Fitting an antibody to an HPr family phosphocarrier protein

A surface that mixes lysines with hydrophobic side chains poses a double problem: a binder must cover the nonpolar groups without stranding the charges away from water. Such a surface, largely helical, was the site on this target, an HPr family phosphocarrier protein from a Lachnospiraceae bacterium. All structures and outcomes described here were computed predictions, with none measured by experiment.

The target sequence was: MTDIPVLLNDKDQIEKFVQINSSLECQVDVSDGRISINGKSIIGLLSLSLFDPLHVSLIGENINVSKVVSAYKKYNLIA

The starting antibody Fv was: VH: EVQLLESGGGLVQPGGSLRLSCAASGLTLSRQTLTWVRQAPGKGLEWVSGINNRNGDIYYADSVKGRFTISRDNSKNTLYLQMNSLRAEDTAVYYCAKLDVDLEVFAYWGQGTLVTVSS VL: DIQMTQSPSSLSASVGDRVTITCRSSQGVLFFLAWYQQKPEKAPQSLIYAASNRASGVPSRFSGSGSGTDFTLTISNLQPEDFATYYCQQLVDETDTFGGGTKVEIK

Numbering ran sequentially along each chain, following no antibody convention. Each variant was made from the baseline, the best design up to that point, and compared with it.

The first variant combined heavy-chain V101P with light-chain E94D. The valine, in CDR-H3, hydrogen-bonded through its backbone to target K16, while the glutamate, in CDR-L3, only grazed target K73 and K74. The pair was predicted to be very harmful, and no reliable binding pose emerged. Proline restricts the backbone and may have distorted the loop beside K16, although the shorter acid could also have contributed.

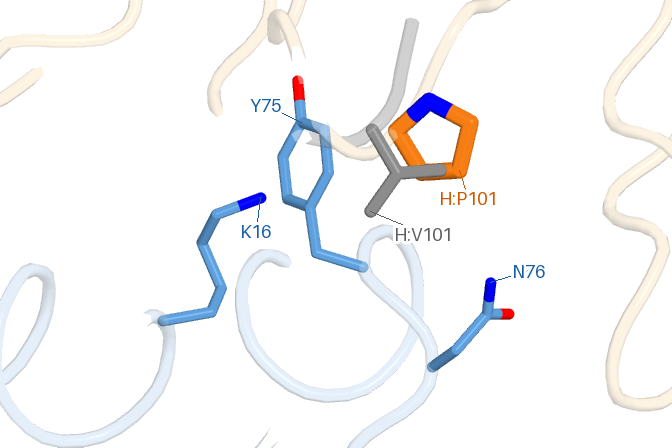
Heavy-chain V101P is shown near target K16, Y75 and N76, with the old side chain gray, the new one orange and target residues blue. Dashes in these pictures mark polar contacts in a single prediction; only those that persist from model to model count as bonds in the text.

Heavy-chain D57R came with light-chain G28E. The aspartate, in CDR-H2, formed a salt bridge with target K73, and the glycine, in CDR-L1, lay just within reach of target K67. These substitutions were predicted to be strongly harmful, leaving the antibody's placement uncertain. Arginine probably turned attraction to K73 into repulsion, while replacing glycine may have strained its loop.

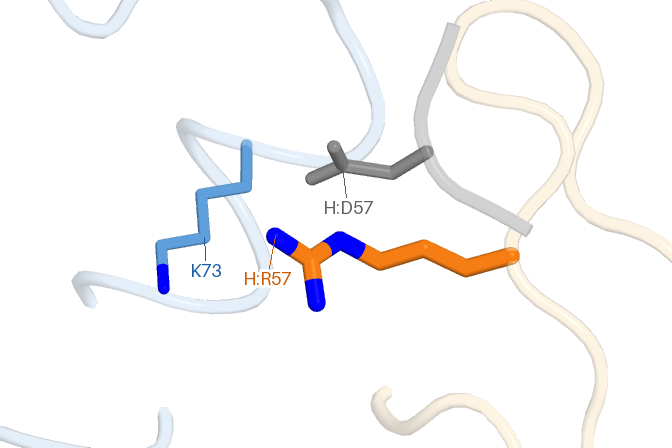
Heavy-chain D57R is shown beside target K73.

Light-chain F31D and L91F were tested together. F31, in CDR-L1, rested against target Q19 and S23, and L91, in CDR-L3, made backbone hydrogen bonds to target K74 and Y75. The predicted effect was severely harmful, with no dependable complex to inspect. Aspartate would give up a broad packing surface, and a rigid ring at position 91 might displace the bonded backbone.

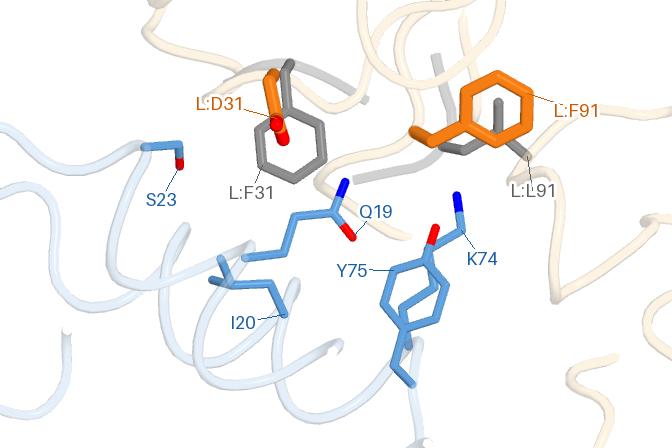
Light-chain F31D and L91F appear with target Q19, I20, S23, K74 and Y75.

Another variant joined heavy-chain L99I to light-chain D93E. The leucine, in CDR-H3, brushed target K74 and Y75, and the aspartate, in CDR-L3, made a backbone hydrogen bond to K74. The change was predicted to be harmless but no improvement, so the baseline stayed. Isoleucine kept the faint contacts, while glutamate preserved the backbone bond and added a salt bridge to target K67. That bridge perhaps only repaid the cost of ordering and desolvating a flexible side chain.

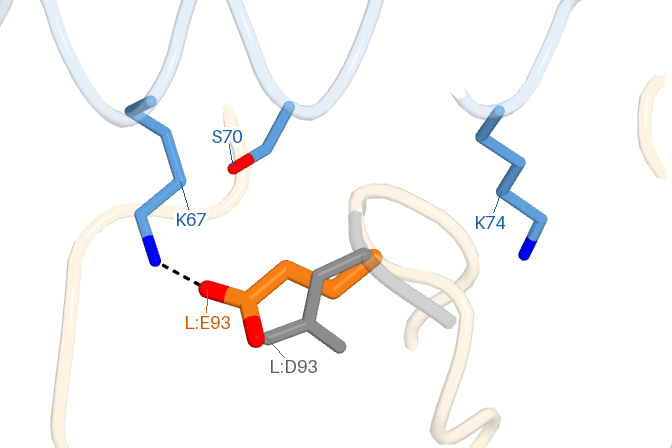
Light-chain D93E is drawn with target K67, S70 and K74.

Light-chain F32W was paired with light-chain E94D. F32, in CDR-L1, lay against target I20 and Y75, whereas E94 had only marginal contact with target K73 and K74. This variant was predicted to be highly harmful and gave no trustworthy pose. Tryptophan may have been too large for the hydrophobic patch, but E94D had appeared in another poor variant and could not be cleared of blame.

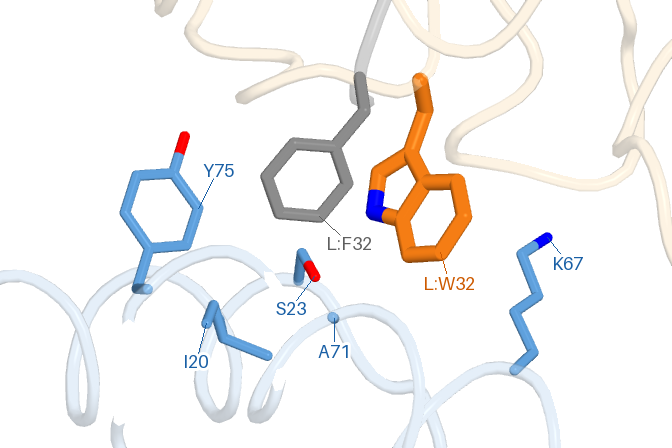
Light-chain F32W is shown among target I20, S23, K67, A71 and Y75.

Light-chain L30F and F31Y altered neighbours in CDR-L1, where L30 touched target L24 and F31 touched target Q19 and S23. Together they were predicted to be helpful, and both entered the baseline. F30 retained L24 and also reached target K67 and V68, while Y31 kept the old ring's partners. Wider nonpolar packing was a plausible reason, as was a hydroxyl suited to the polar surroundings of position 31, but neither substitution was tested alone.

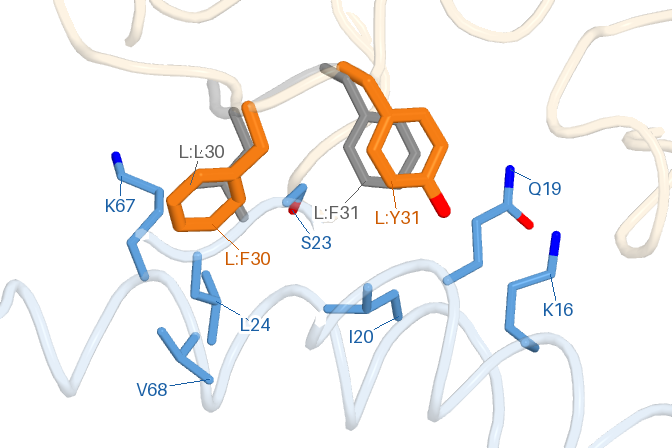
Light-chain L30F and F31Y appear with target K16, Q19, I20, S23, L24, K67 and V68.

On this new baseline, heavy-chain N53S accompanied light-chain F32V. The asparagine, in CDR-H2, had no consistent target contact, while the phenylalanine now sat against target I20, A71 and Y75. The combination was predicted to be very harmful, and its binding geometry was unresolved. Valine was probably too short to cover that patch. Taken with the tryptophan variant, this suggested a close size requirement, though each test included another substitution.

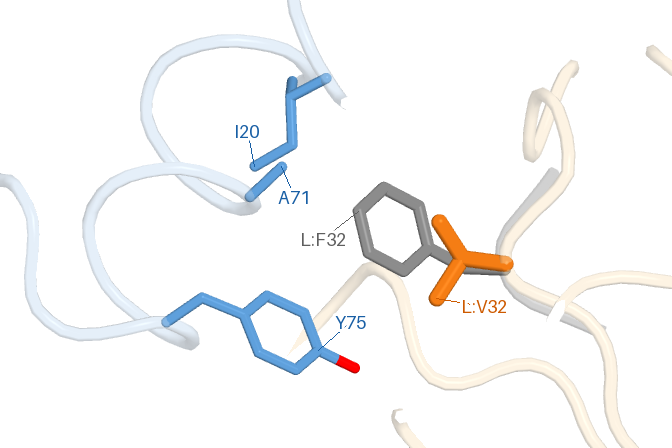
Light-chain F32V is overlaid on the earlier design's pose beside target I20, A71 and Y75.

Heavy-chain D57I and light-chain Q27R each replaced a lysine's partner: the aspartate paired with target K73, and the glutamine, in CDR-L1, hydrogen-bonded to target K67. A strongly harmful effect was predicted, without a credible pose. Isoleucine, like arginine earlier, could not supply the negative charge at position 57, and the new light-chain arginine may have repelled K67.

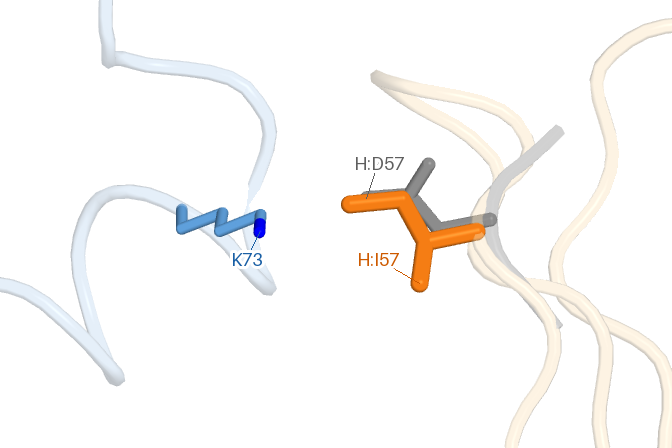
Heavy-chain D57I is placed on the earlier design's pose next to target K73.

Light-chain L91P and E94T both fell in CDR-L3. L91 held target K74 and Y75 through backbone hydrogen bonds, and E94 in this baseline leaned against K74. The variant was predicted to be severely harmful and could not be placed reliably. Proline may have reshaped the bonding backbone, while threonine removed a negative charge near the lysine.

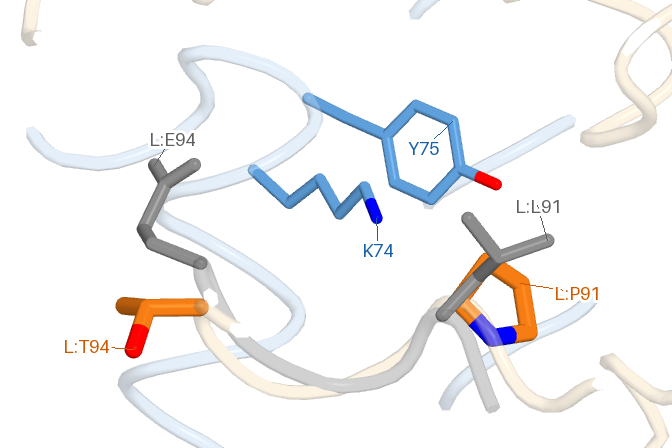
Light-chain L91P and E94T are drawn with target K74 and Y75.

The same light-chain positions then received L91F and E94K, again changing the leucine bonded to target K74 and Y75 and the glutamate beside K74. The prediction was that this pair was very harmful, with no settled pose. Lysine would bring like charges together, and the presence of L91F in two poor variants was consistent with crowding, without proving it.

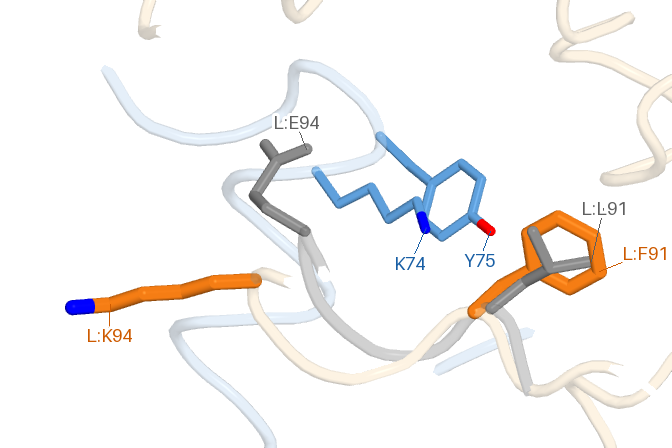
Light-chain L91F and E94K are superimposed on the earlier design's pose with target K74 and Y75.

Heavy-chain N52G was combined with light-chain D93P. The asparagine, in CDR-H2, only skimmed target K73, K74 and N76 in this baseline, and the aspartate made its backbone hydrogen bond to K74. These were predicted to be highly harmful, and no clear pose resulted. Since glutamate had been tolerated at position 93, proline's backbone constraint or lack of charge was a reasonable suspect. Glycine might also have loosened CDR-H2.

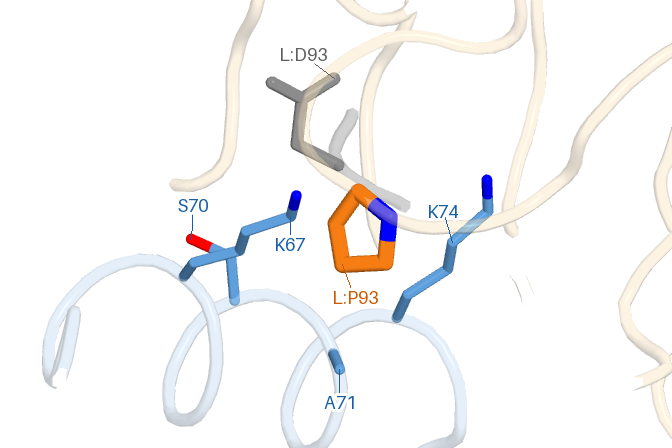
Light-chain D93P is shown near target K67, S70, A71 and K74.

Heavy-chain L99Y came with light-chain D96N. The leucine lightly touched target K74 and Y75, while the aspartate, in CDR-L3, formed a salt bridge with K74. The result was predicted to be strongly harmful, and the new contacts could not be read. Asparagine resembles aspartate in shape but lacks its charge, so the lost bridge was one likely cause. Tyrosine may also have overfilled a space that accepted leucine or isoleucine.

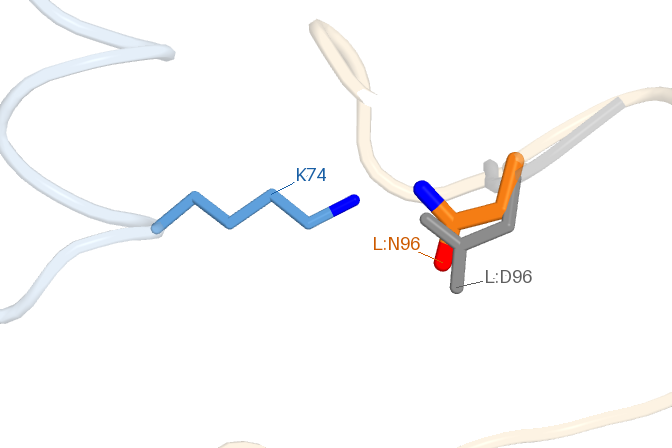
Light-chain D96N is overlaid on the earlier design's pose beside target K74.

Light-chain Q27M and V92F changed residues that met target K67, the glutamine by a hydrogen bond and the CDR-L3 valine by packing. The pair was predicted to be very harmful. M27 touched K67 without the hydrogen bond, and F92 lay against target A71 instead. Light-chain F30 lost target K67 and V68 while gaining S23, and light-chain Y31 lost target Q19. The added bulk, the missing bond or both had apparently shifted the seating of CDR-L1.

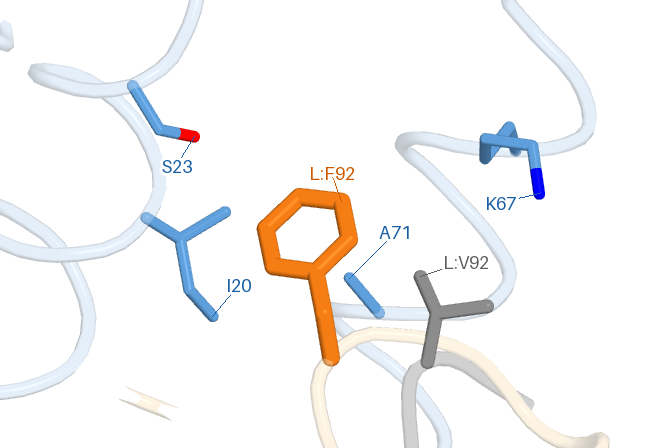
Light-chain V92F appears with target I20, S23, K67 and A71.

Light-chain F30D and E94I replaced the ring covering target L24, K67 and V68 and the acid resting on target K74. A severely harmful outcome was predicted, with no convincing arrangement of the complex. The chemistry was plausibly mismatched at both positions, since a charge would face nonpolar groups and a hydrocarbon would replace a lysine's acidic neighbour.

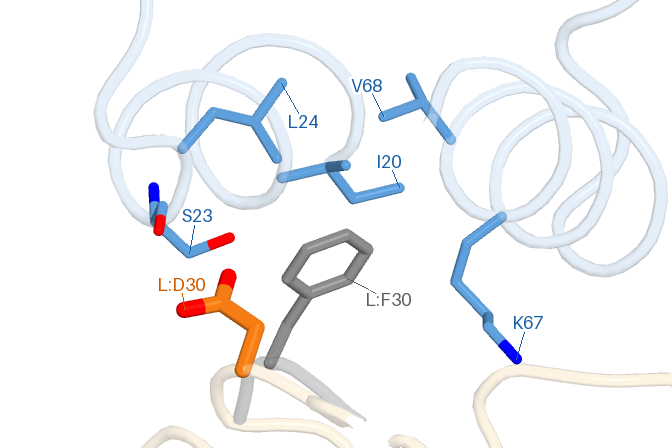
Light-chain F30D is placed on the earlier design's pose among target I20, S23, L24, K67 and V68.

Light-chain F30L, a return to the starting residue, was paired with light-chain L91V. F30 contacted target L24, K67 and V68, and L91 made backbone hydrogen bonds to target K74 and Y75. This variant was predicted to be helpful and became the baseline. L30 kept K67 and V68 but lost L24, and V91 preserved the backbone bonds. Elsewhere, heavy-chain R54 gained contact with target Q13, and heavy-chain E104 gained a hydrogen bond to target Q19. The smaller side chains may have let the antibody settle differently, though the local contacts alone did not explain the gain.

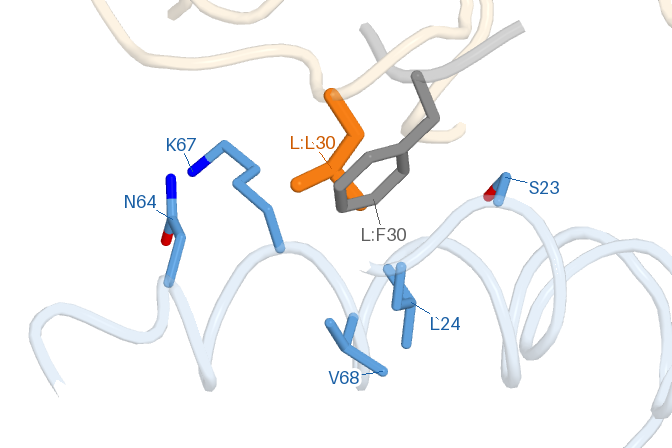
Light-chain F30L is drawn with target S23, L24, N64, K67 and V68.

That variant was the best overall, predicted to be far better than the start, with a confidently modelled interface. Because light-chain position 30 had reverted, its only net substitutions were light-chain F31Y and L91V.

Its sequence was: VH: EVQLLESGGGLVQPGGSLRLSCAASGLTLSRQTLTWVRQAPGKGLEWVSGINNRNGDIYYADSVKGRFTISRDNSKNTLYLQMNSLRAEDTAVYYCAKLDVDLEVFAYWGQGTLVTVSS VL: DIQMTQSPSSLSASVGDRVTITCRSSQGVLYFLAWYQQKPEKAPQSLIYAASNRASGVPSRFSGSGSGTDFTLTISNLQPEDFATYYCQQVVDETDTFGGGTKVEIK

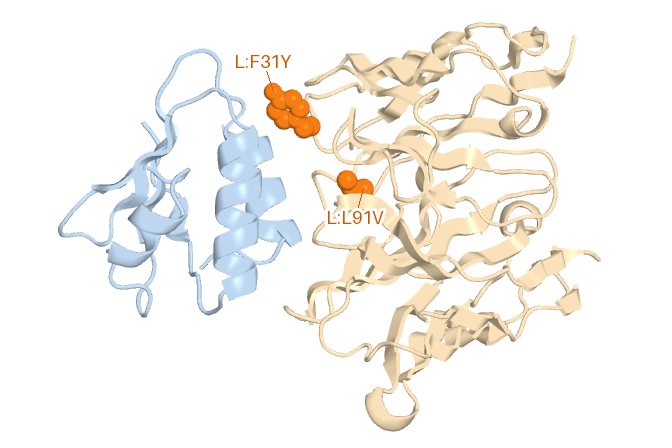
The whole final complex is shown with the target pale blue, the binder pale orange and the side chains that differ from the start as orange spheres.

The predictions favored a binder that gave the target's lysines acidic or polar partners. Target K74 was central, held by a salt bridge from light-chain D96, packing from light-chain E94 and backbone hydrogen bonds from light-chain V91 and D93. Heavy-chain E104 and the backbone of heavy-chain V101 engaged target K16, and light-chain Q27 bonded to target K67. In CDR-H2, heavy-chain N52 and N55 bonded to target N76, and heavy-chain R54 paired with target D10. Heavy-chain D57 also seemed worth keeping, although its bridge to target K73 was not among the final contacts.

For packing, the predictions favored fit over bulk: phenylalanine at light-chain 32 against target I20, A71 and Y75, tyrosine at light-chain 31, leucine or phenylalanine at light-chain 30, and compact aliphatic residues at light-chain 91 and 92 and heavy-chain 99. They disfavored variants with proline at backbone-bonding positions, positive charges or lost acids beside the lysines, aspartate at the CDR-L1 packing positions, or larger aromatic side chains near target A71 and Y75. Since substitutions always came in pairs, each of these single-position preferences remained an inference.